Interviewer: The target is an OmpR/PhoB-type domain-containing protein from Enterobacterales: MEYQLYGFMIGTEIHFDIHNQRVYRLPSRHADKSIVFVTIAFNKTMLQLFLYLLMHGRKRAVSKDELMQKIWEENNLSCSSQRVWQVVNNLTKKLVMLGLPIDFITNIKGSGYRVNYESITPVYCKGDELPQCV

The starting minibinder has 72 residues: RIFYFSEVRKSPKGNEVQLLLGRENGKLIALIFMFKKYSDDIFIGVGHIKIEVKSKEEAQKIRDEKVKEVDN

Backbone model:
Amino acid sequence: MEYQLYGFMIGTEIHFDIHNQRVYRLPSRHADKSIVFVTIAFNKTMLQLFLYLLMHGRKRAVSKDELMQKIWEENNLSCSSQRVWQVVNNLTKKLVMLGLPIDFITNIKGSGYRVNYESITPVYCKGDELPQCV
Amino acid sequence: RIFYFSEVRKSPKGNEVQLLLGRENGKLIALIFMFKKYSDDIFIGVGHIKIEVKSKEEAQKIRDEKVKEVDN
């Protein structure tokens, strides 16, 4: 079996779990300052948008037109620039609830949306076995 | 490197228990998080366990015991 993308580690504490459609904050040995552990469930569109930005929007901006095509039009859904902005805004609110900065997803005028965060590590698993980082 | 299998089970009241599995220095480690449902998309952690297990099935059994407890 080949390795398949299972999710992302964002910083040392936040895990995007693609299979379970959730983003949650894991405790670290320095996490005693925050006692509350939170998990946030994503709907399908928000999940696909976040995944796309993590895969394609870290080294370049992803245009609104590209997002409309990949997330909506290719799934037979109607979309507008306003709809893209609304989903990005709602996603940002959820990421802030987990402690990520408000500019985690940055709109670069004339270019589109980019992920503005350094520590993002893909997590893979081998078929139905345990996930691993490679 | 830390490896995770992730599996969520819902309780009858809609609370959740999440199992994460990984290997650390050759040992199979289970992380089990207990969450109370706050809203349709937000769950608040109320406890967690980190324990060495001998198998995925052992970890799932412990997780299922916590599912029975999380609604109390």
């Amino acid at each position: 079996m080949e390795y398949q993308l299972y999710g992302f580690m964002i910083g040392t504490e936040i895990h995007f779990d693609i299979h379970n459609q959730r983003v949650y904050r894991l405790p670290s040995r320095h996490a005693d300052k925050s006692i509350v552990f939170v998990t946030i469930a994503f709907n399908k569109t928000m999940l696909q948008l976040f995944l796309y930005l993590l895969m394609h929007g870290r080294k370049r901006a992803v245009s609104k037109d590209e997002l409309m095509q990949k997330i909506w039009e290719e799934n037979n859904l109607s979309c507008s620039s306003q709809r893209v902005w609304q989903v990005v805004n709602n996603l940002t609110k959820k990421l802030v609830m987990l402690g990520l900065p408000i500019d985690f997803i940055t709109n670069i005028k004339g270019s589109g949306y980019r992920v503005n965060y350094e520590s993002i590590t893909p997590v893979y698993c081998k078929g139905d076995e345990l996930p691993q980082c490679v | 490197r830390i490896f995770y299998f992730s599996e969520v089970r819902k309780s009858p009241k809609g609370n959740e228990v999440q199992l994460l599995l990984g290997r650390e220095n050759g040992k199979l480690i289970a992380l089990i998080f207990m969450f109370k449902k706050y809203s349709d998309d937000i769950f608040i952690g109320v406890g967690h366990i980190k324990i060495e297990v001998k198998s995925k099935e052992e970890a799932q059994k412990i997780r299922d015991e916590k599912v029975k407890e999380v609604d109390n």

Where do they meet?

Designer: Binder strand 4 pairs with the target backbone at Phe37, Thr39 and Ala41. Strands 1 and 2 face target Tyr6, Asp17, Asn20, Arg22 and Tyr24, while strand 3 reaches target Leu26, Pro27 and Phe37. All structures and binding effects here are computed, not measured.

Interviewer: What does Ile42→Trp do in binder strand 4?

Designer: It gives a predicted loss. Ile42 rests against target Met97, and the variant cannot be placed reliably. Tryptophan may be too bulky there.

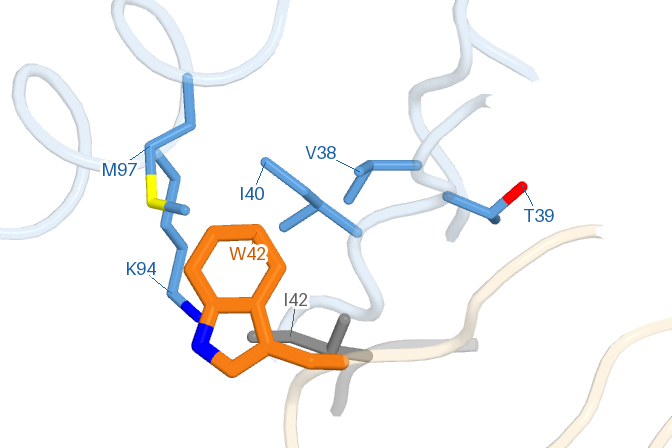
Ile42→Trp near target Lys94 and Met97, with the old side chain gray, the new one orange and target residues blue. Each close-up shows one of several predicted models, with close polar atoms joined by dashes; the discussion ignores those that don't recur across predictions.

Interviewer: And Arg23→Val with Phe43→Met?

Designer: The pair is expected to reduce affinity. Arg23, in strand 2, has no steady partner, whereas Phe43 lies against target Thr39 and bonds to its backbone. The new complex is uncertain, and neither substitution can be singled out.

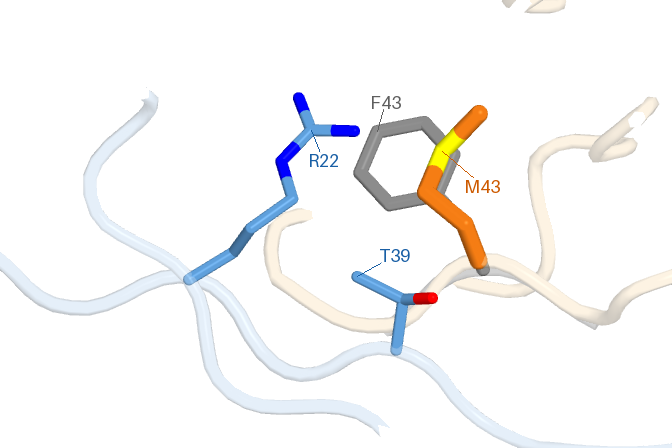
Phe43→Met near target Arg22 and Thr39.

Interviewer: What about Phe33→Leu in strand 3?

Designer: A predicted gain, making this the current lead. Phenylalanine touches target Leu26 and Pro27; leucine touches target Pro27 and Phe37, perhaps fitting better between them. Binder Arg1 also gains a hydrogen bond to the target's Pro27 backbone.

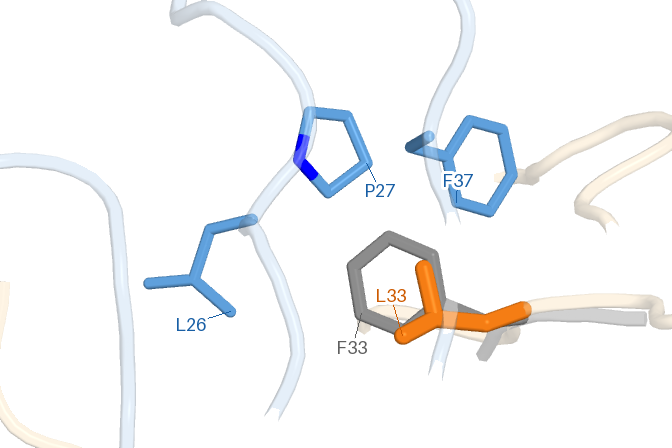
Phe33→Leu near target Leu26, Pro27 and Phe37.

Interviewer: How does Glu16→Arg fare in strand 2?

Designer: It is expected to reduce affinity sharply. Glu16 forms a salt bridge with target Arg22. Reversing the charge probably brings repulsion, and no dependable arrangement emerges.

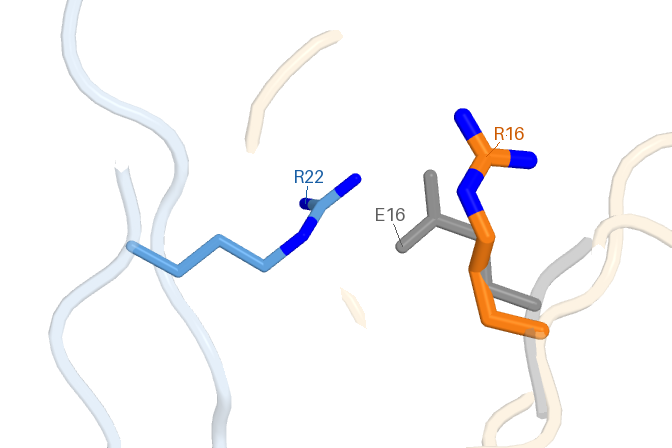
Glu16→Arg near target Arg22.

Interviewer: The next round combines Tyr4→Phe and Leu31→Glu.

Designer: That is expected to enhance affinity, and both join Leu33 in the current lead. Without its hydroxyl, the strand 1 ring moves from target Glu129 to Pro131, a reasonable nonpolar partner. Position 31, in strand 3, lets go of target Pro27. Binder Phe3 gains target His15, while binder Gln18 loses its hydrogen bond to target Tyr24. The credit belongs to the pair.

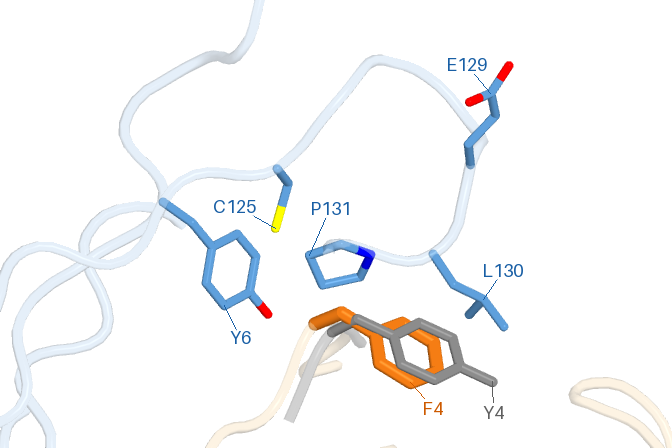
Tyr4→Phe near target Glu129, Leu130 and Pro131.

Interviewer: And Arg9→Lys in strand 1?

Designer: Predicted affinity is essentially unchanged, so Arg9 stays. Both side chains are positive, and neither steadily contacts the target.

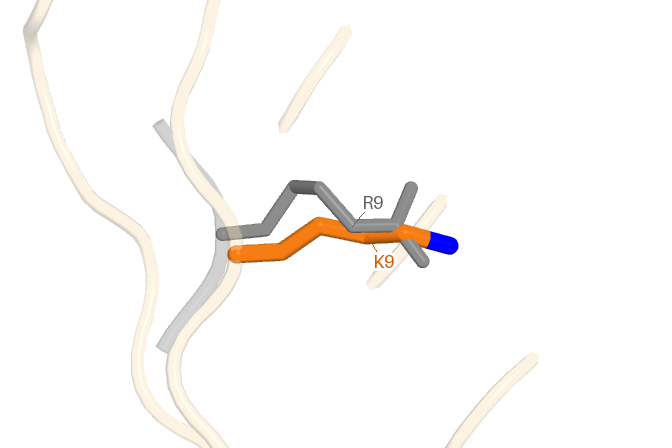
Arg9→Lys, with no target residue close enough to draw.

Interviewer: What comes of Arg1→Gln with Leu20→Ala?

Designer: A large predicted loss. At the binder's tip, Arg1 holds target Leu26 and Pro27, whereas glutamine only brushes target Met9 and His15. In strand 2, Leu20 covers target Tyr24 and Leu26, while alanine scarcely reaches that tyrosine. Either loss of packing could matter.

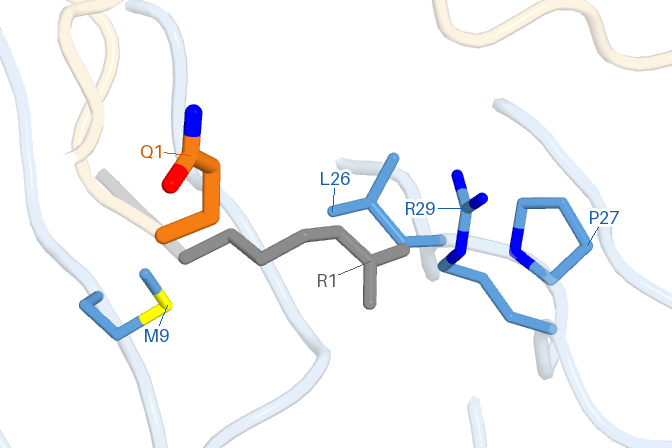
Arg1→Gln near target Met9, Leu26, Pro27 and Arg29.

Interviewer: His48→Val, in strand 4?

Designer: This one is expected to reduce affinity. Both residues sit against target Pro27, so the contacts don't explain it.

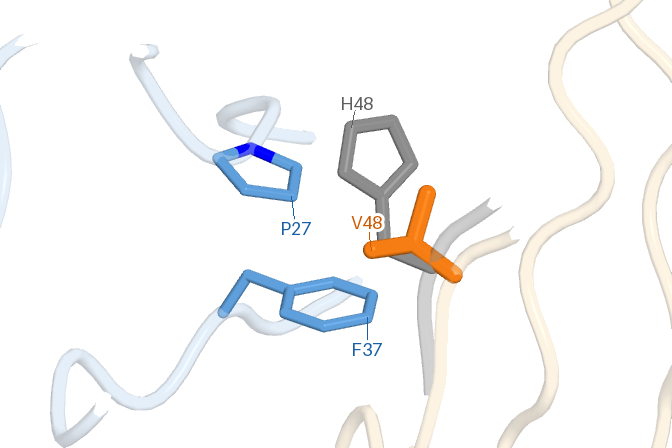
His48→Val near target Pro27 and Phe37.

Interviewer: How about Ser6→Gln in strand 1?

Designer: It brings a predicted loss. Serine's hydroxyl hydrogen-bonds to target Asp17 and Asn20. Glutamine keeps the backbone bonds, but its side chain bonds to target Tyr24 instead, suggesting it is too long for serine's polar niche.

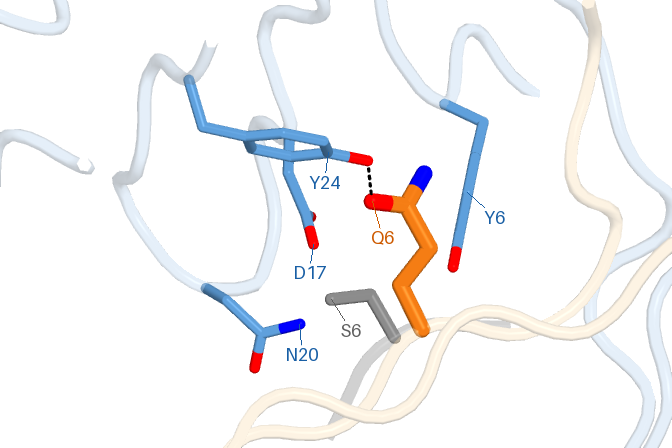
Ser6→Gln among target Tyr6, Asp17, Asn20 and Tyr24.

Interviewer: And Phe43→Asp?

Designer: The result is a predicted loss. Aspartate retains the backbone bond and packing with target Thr39, yet the binder shifts and its first residues change partners. A large aromatic side chain may support this strand pairing better than a short, charged one.

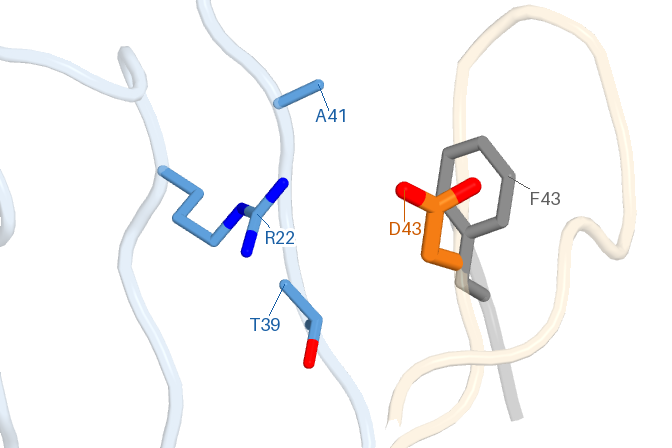
Phe43→Asp near target Arg22, Thr39 and Ala41.

Interviewer: What does Phe3→Leu do in the opening loop?

Designer: It is expected to reduce affinity greatly. The ring lies against target His15 and Leu26, while leucine merely grazes target Tyr6, Val123 and Cys125. Binder Arg1 also loses its hold, so the ring may anchor the whole loop.

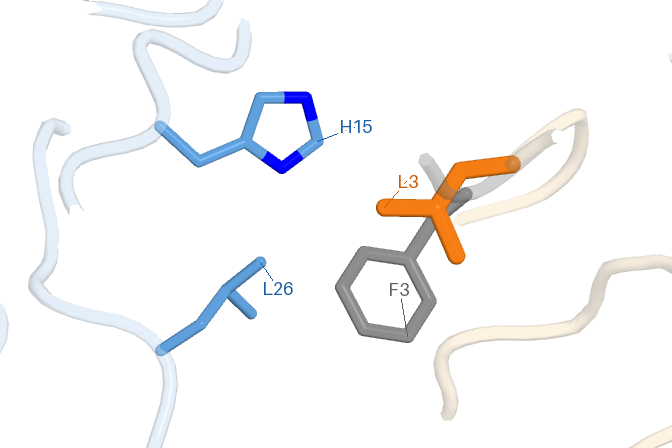
Phe3→Leu near target His15 and Leu26.

Interviewer: Phe5→Lys together with Leu20→Phe?

Designer: A predicted loss. Position 5, in strand 1, makes little contact either way. Position 20 trades target Tyr24 and Leu26 for Tyr6, and the binder shifts. The bigger ring may fit poorly, though the added charge could also contribute.

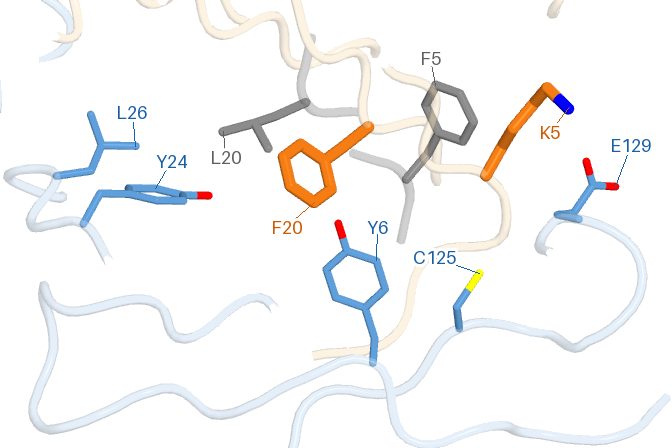
Leu20→Phe and Phe5→Lys near target Tyr6, Tyr24, Leu26 and Cys125.

Interviewer: What about Gln18→Ser with Gly45→Leu?

Designer: Together they give a large predicted loss, with no trustworthy placement. In the current lead, strand 2's Gln18 touches target Tyr24, and strand 4's Gly45 bonds to the backbone of target Phe37. Leucine might obstruct that pairing, but this round cannot separate the substitutions.

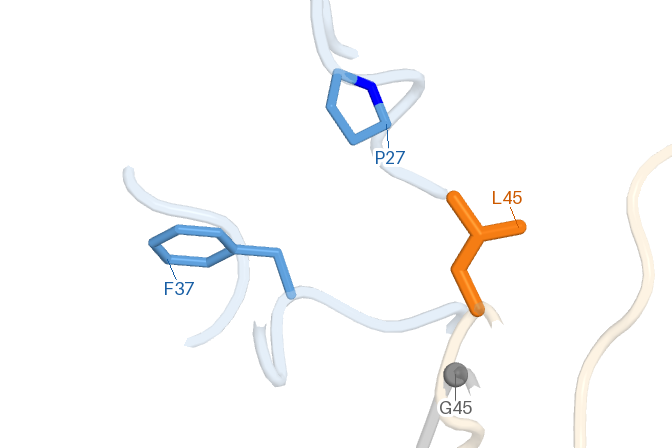
Gly45→Leu near target Pro27 and Phe37.

Interviewer: And Phe4→Arg?

Designer: Arginine is expected to reduce affinity. It only skims target Pro131, where phenylalanine sits, and binder Arg1 and Phe3 both lose target Leu26. A flexible, charged chain seems a poor replacement for the ring.

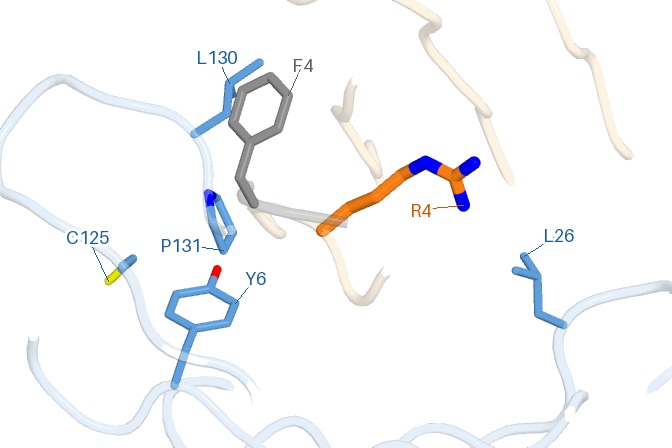
Phe4→Arg near target Tyr6, Leu26 and Pro131.

Interviewer: How do Phe35→Leu and Asp41→Gly compare?

Designer: They come out about level in predicted affinity, so neither is kept. In strand 3, leucine retains target Phe37 and Thr39 but drops Val38. In the loop, glycine gives up the salt bridge to target Lys94 but preserves the backbone bond to target Ala41. The lost contacts may be dispensable, or offset by binder Ile42 reaching target Ile40.

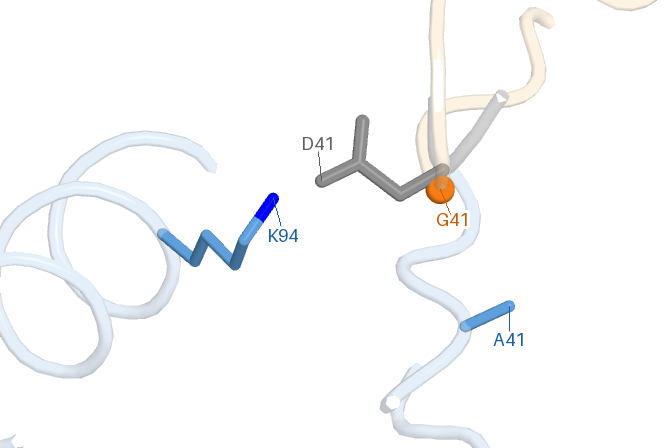
Asp41→Gly near target Ala41 and Lys94.

Interviewer: Phe5→Tyr with His48→Phe?

Designer: That makes a predicted loss. Either ring at position 5 hardly meets target Tyr6, while Phe48 keeps target Pro27 and adds Phe37. The contacts offer no clear reason.

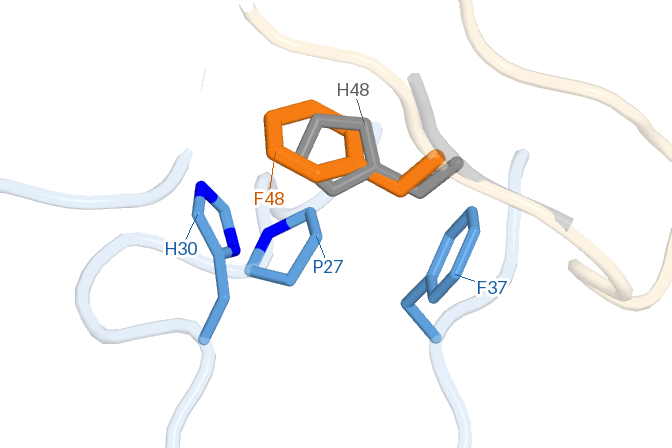
His48→Phe near target Pro27, His30 and Phe37.

Interviewer: What happens with Glu16→Gln and Arg23→Tyr?

Designer: They are expected to reduce affinity markedly. The salt bridge to target Arg22 becomes a hydrogen bond, Tyr23 picks up target Leu130, and binder Arg1 loses its grip. Alongside Glu16→Arg, this suggests the negative charge matters, although tyrosine may share the blame.

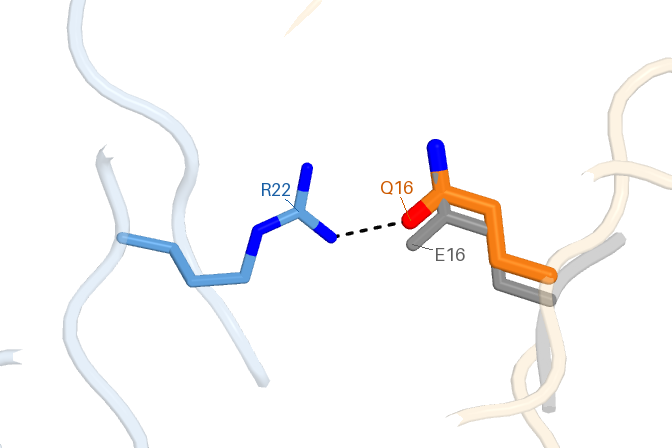
Glu16→Gln near target Arg22.

Interviewer: And Gln18→Ser alone?

Designer: A large predicted gain, and it becomes the current lead. Serine keeps glutamine's contact with target Tyr24 and adds a hydrogen bond to it. Binder Leu33 now reaches that ring too, binder Ser6 gains a hydrogen bond to target Tyr6, and binder Ile2 meets target Val123. The shorter side chain may let the surfaces settle closer. This also implicates Gly45→Leu in the earlier paired loss.

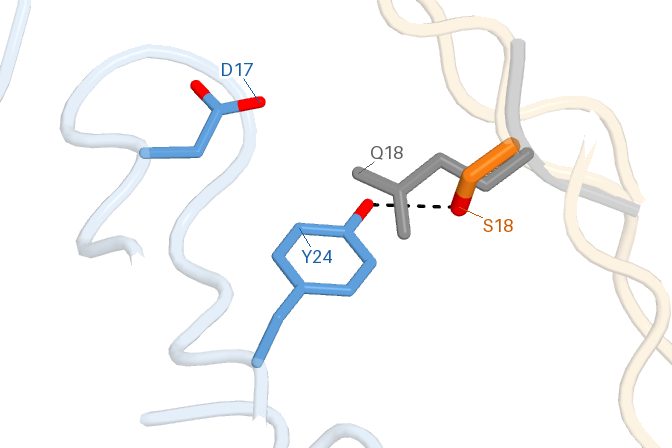
Gln18→Ser near target Asp17 and Tyr24.

Interviewer: Which design ranks highest overall?

Designer: The one carrying Tyr4→Phe, Gln18→Ser, Leu31→Glu and Phe33→Leu: RIFFFSEVRKSPKGNEVSLLLGRENGKLIAEILMFKKYSDDIFIGVGHIKIEVKSKEEAQKIRDEKVKEVDN

Its interface is confidently modelled, with a large predicted gain over the start.

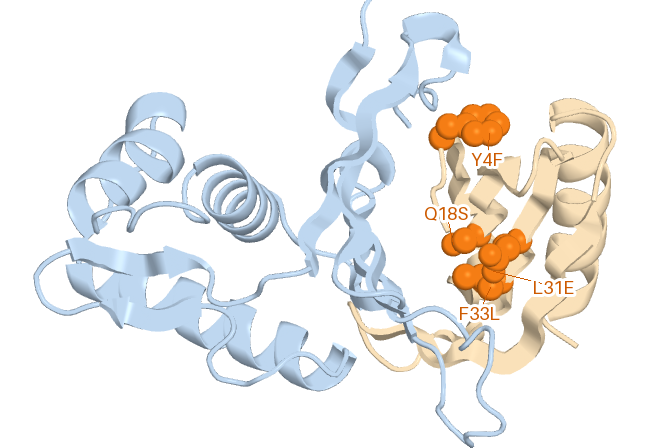
The final complex, with the target pale blue, the binder pale orange and side chains that differ from the start as orange spheres.

Interviewer: So what does this target want from a binder?

Designer: The predictions favor small hydroxyl side chains at binder positions 6 and 18, the first for target Asp17 and Asn20, the second for target Tyr24. They also favor a negative charge at 16, opposite target Arg22.

Around these, they prefer nonpolar packing: phenylalanine at 3 and 4, leucine at 33 and probably 20. Binder Arg1's hold on the target loop disappears in many lower-ranked variants, though no substitution isolates it. Along strand 4, they favor keeping Ile42, Phe43, Gly45 and His48, with the backbone pairing intact.

Binder position 9 tolerates lysine, and 35 and 41 tolerate being trimmed together. The predictions argue against extra bulk at 6, 42 or 45, a positive charge at 4 or 16, aspartate at 43, and losing the ring at 3.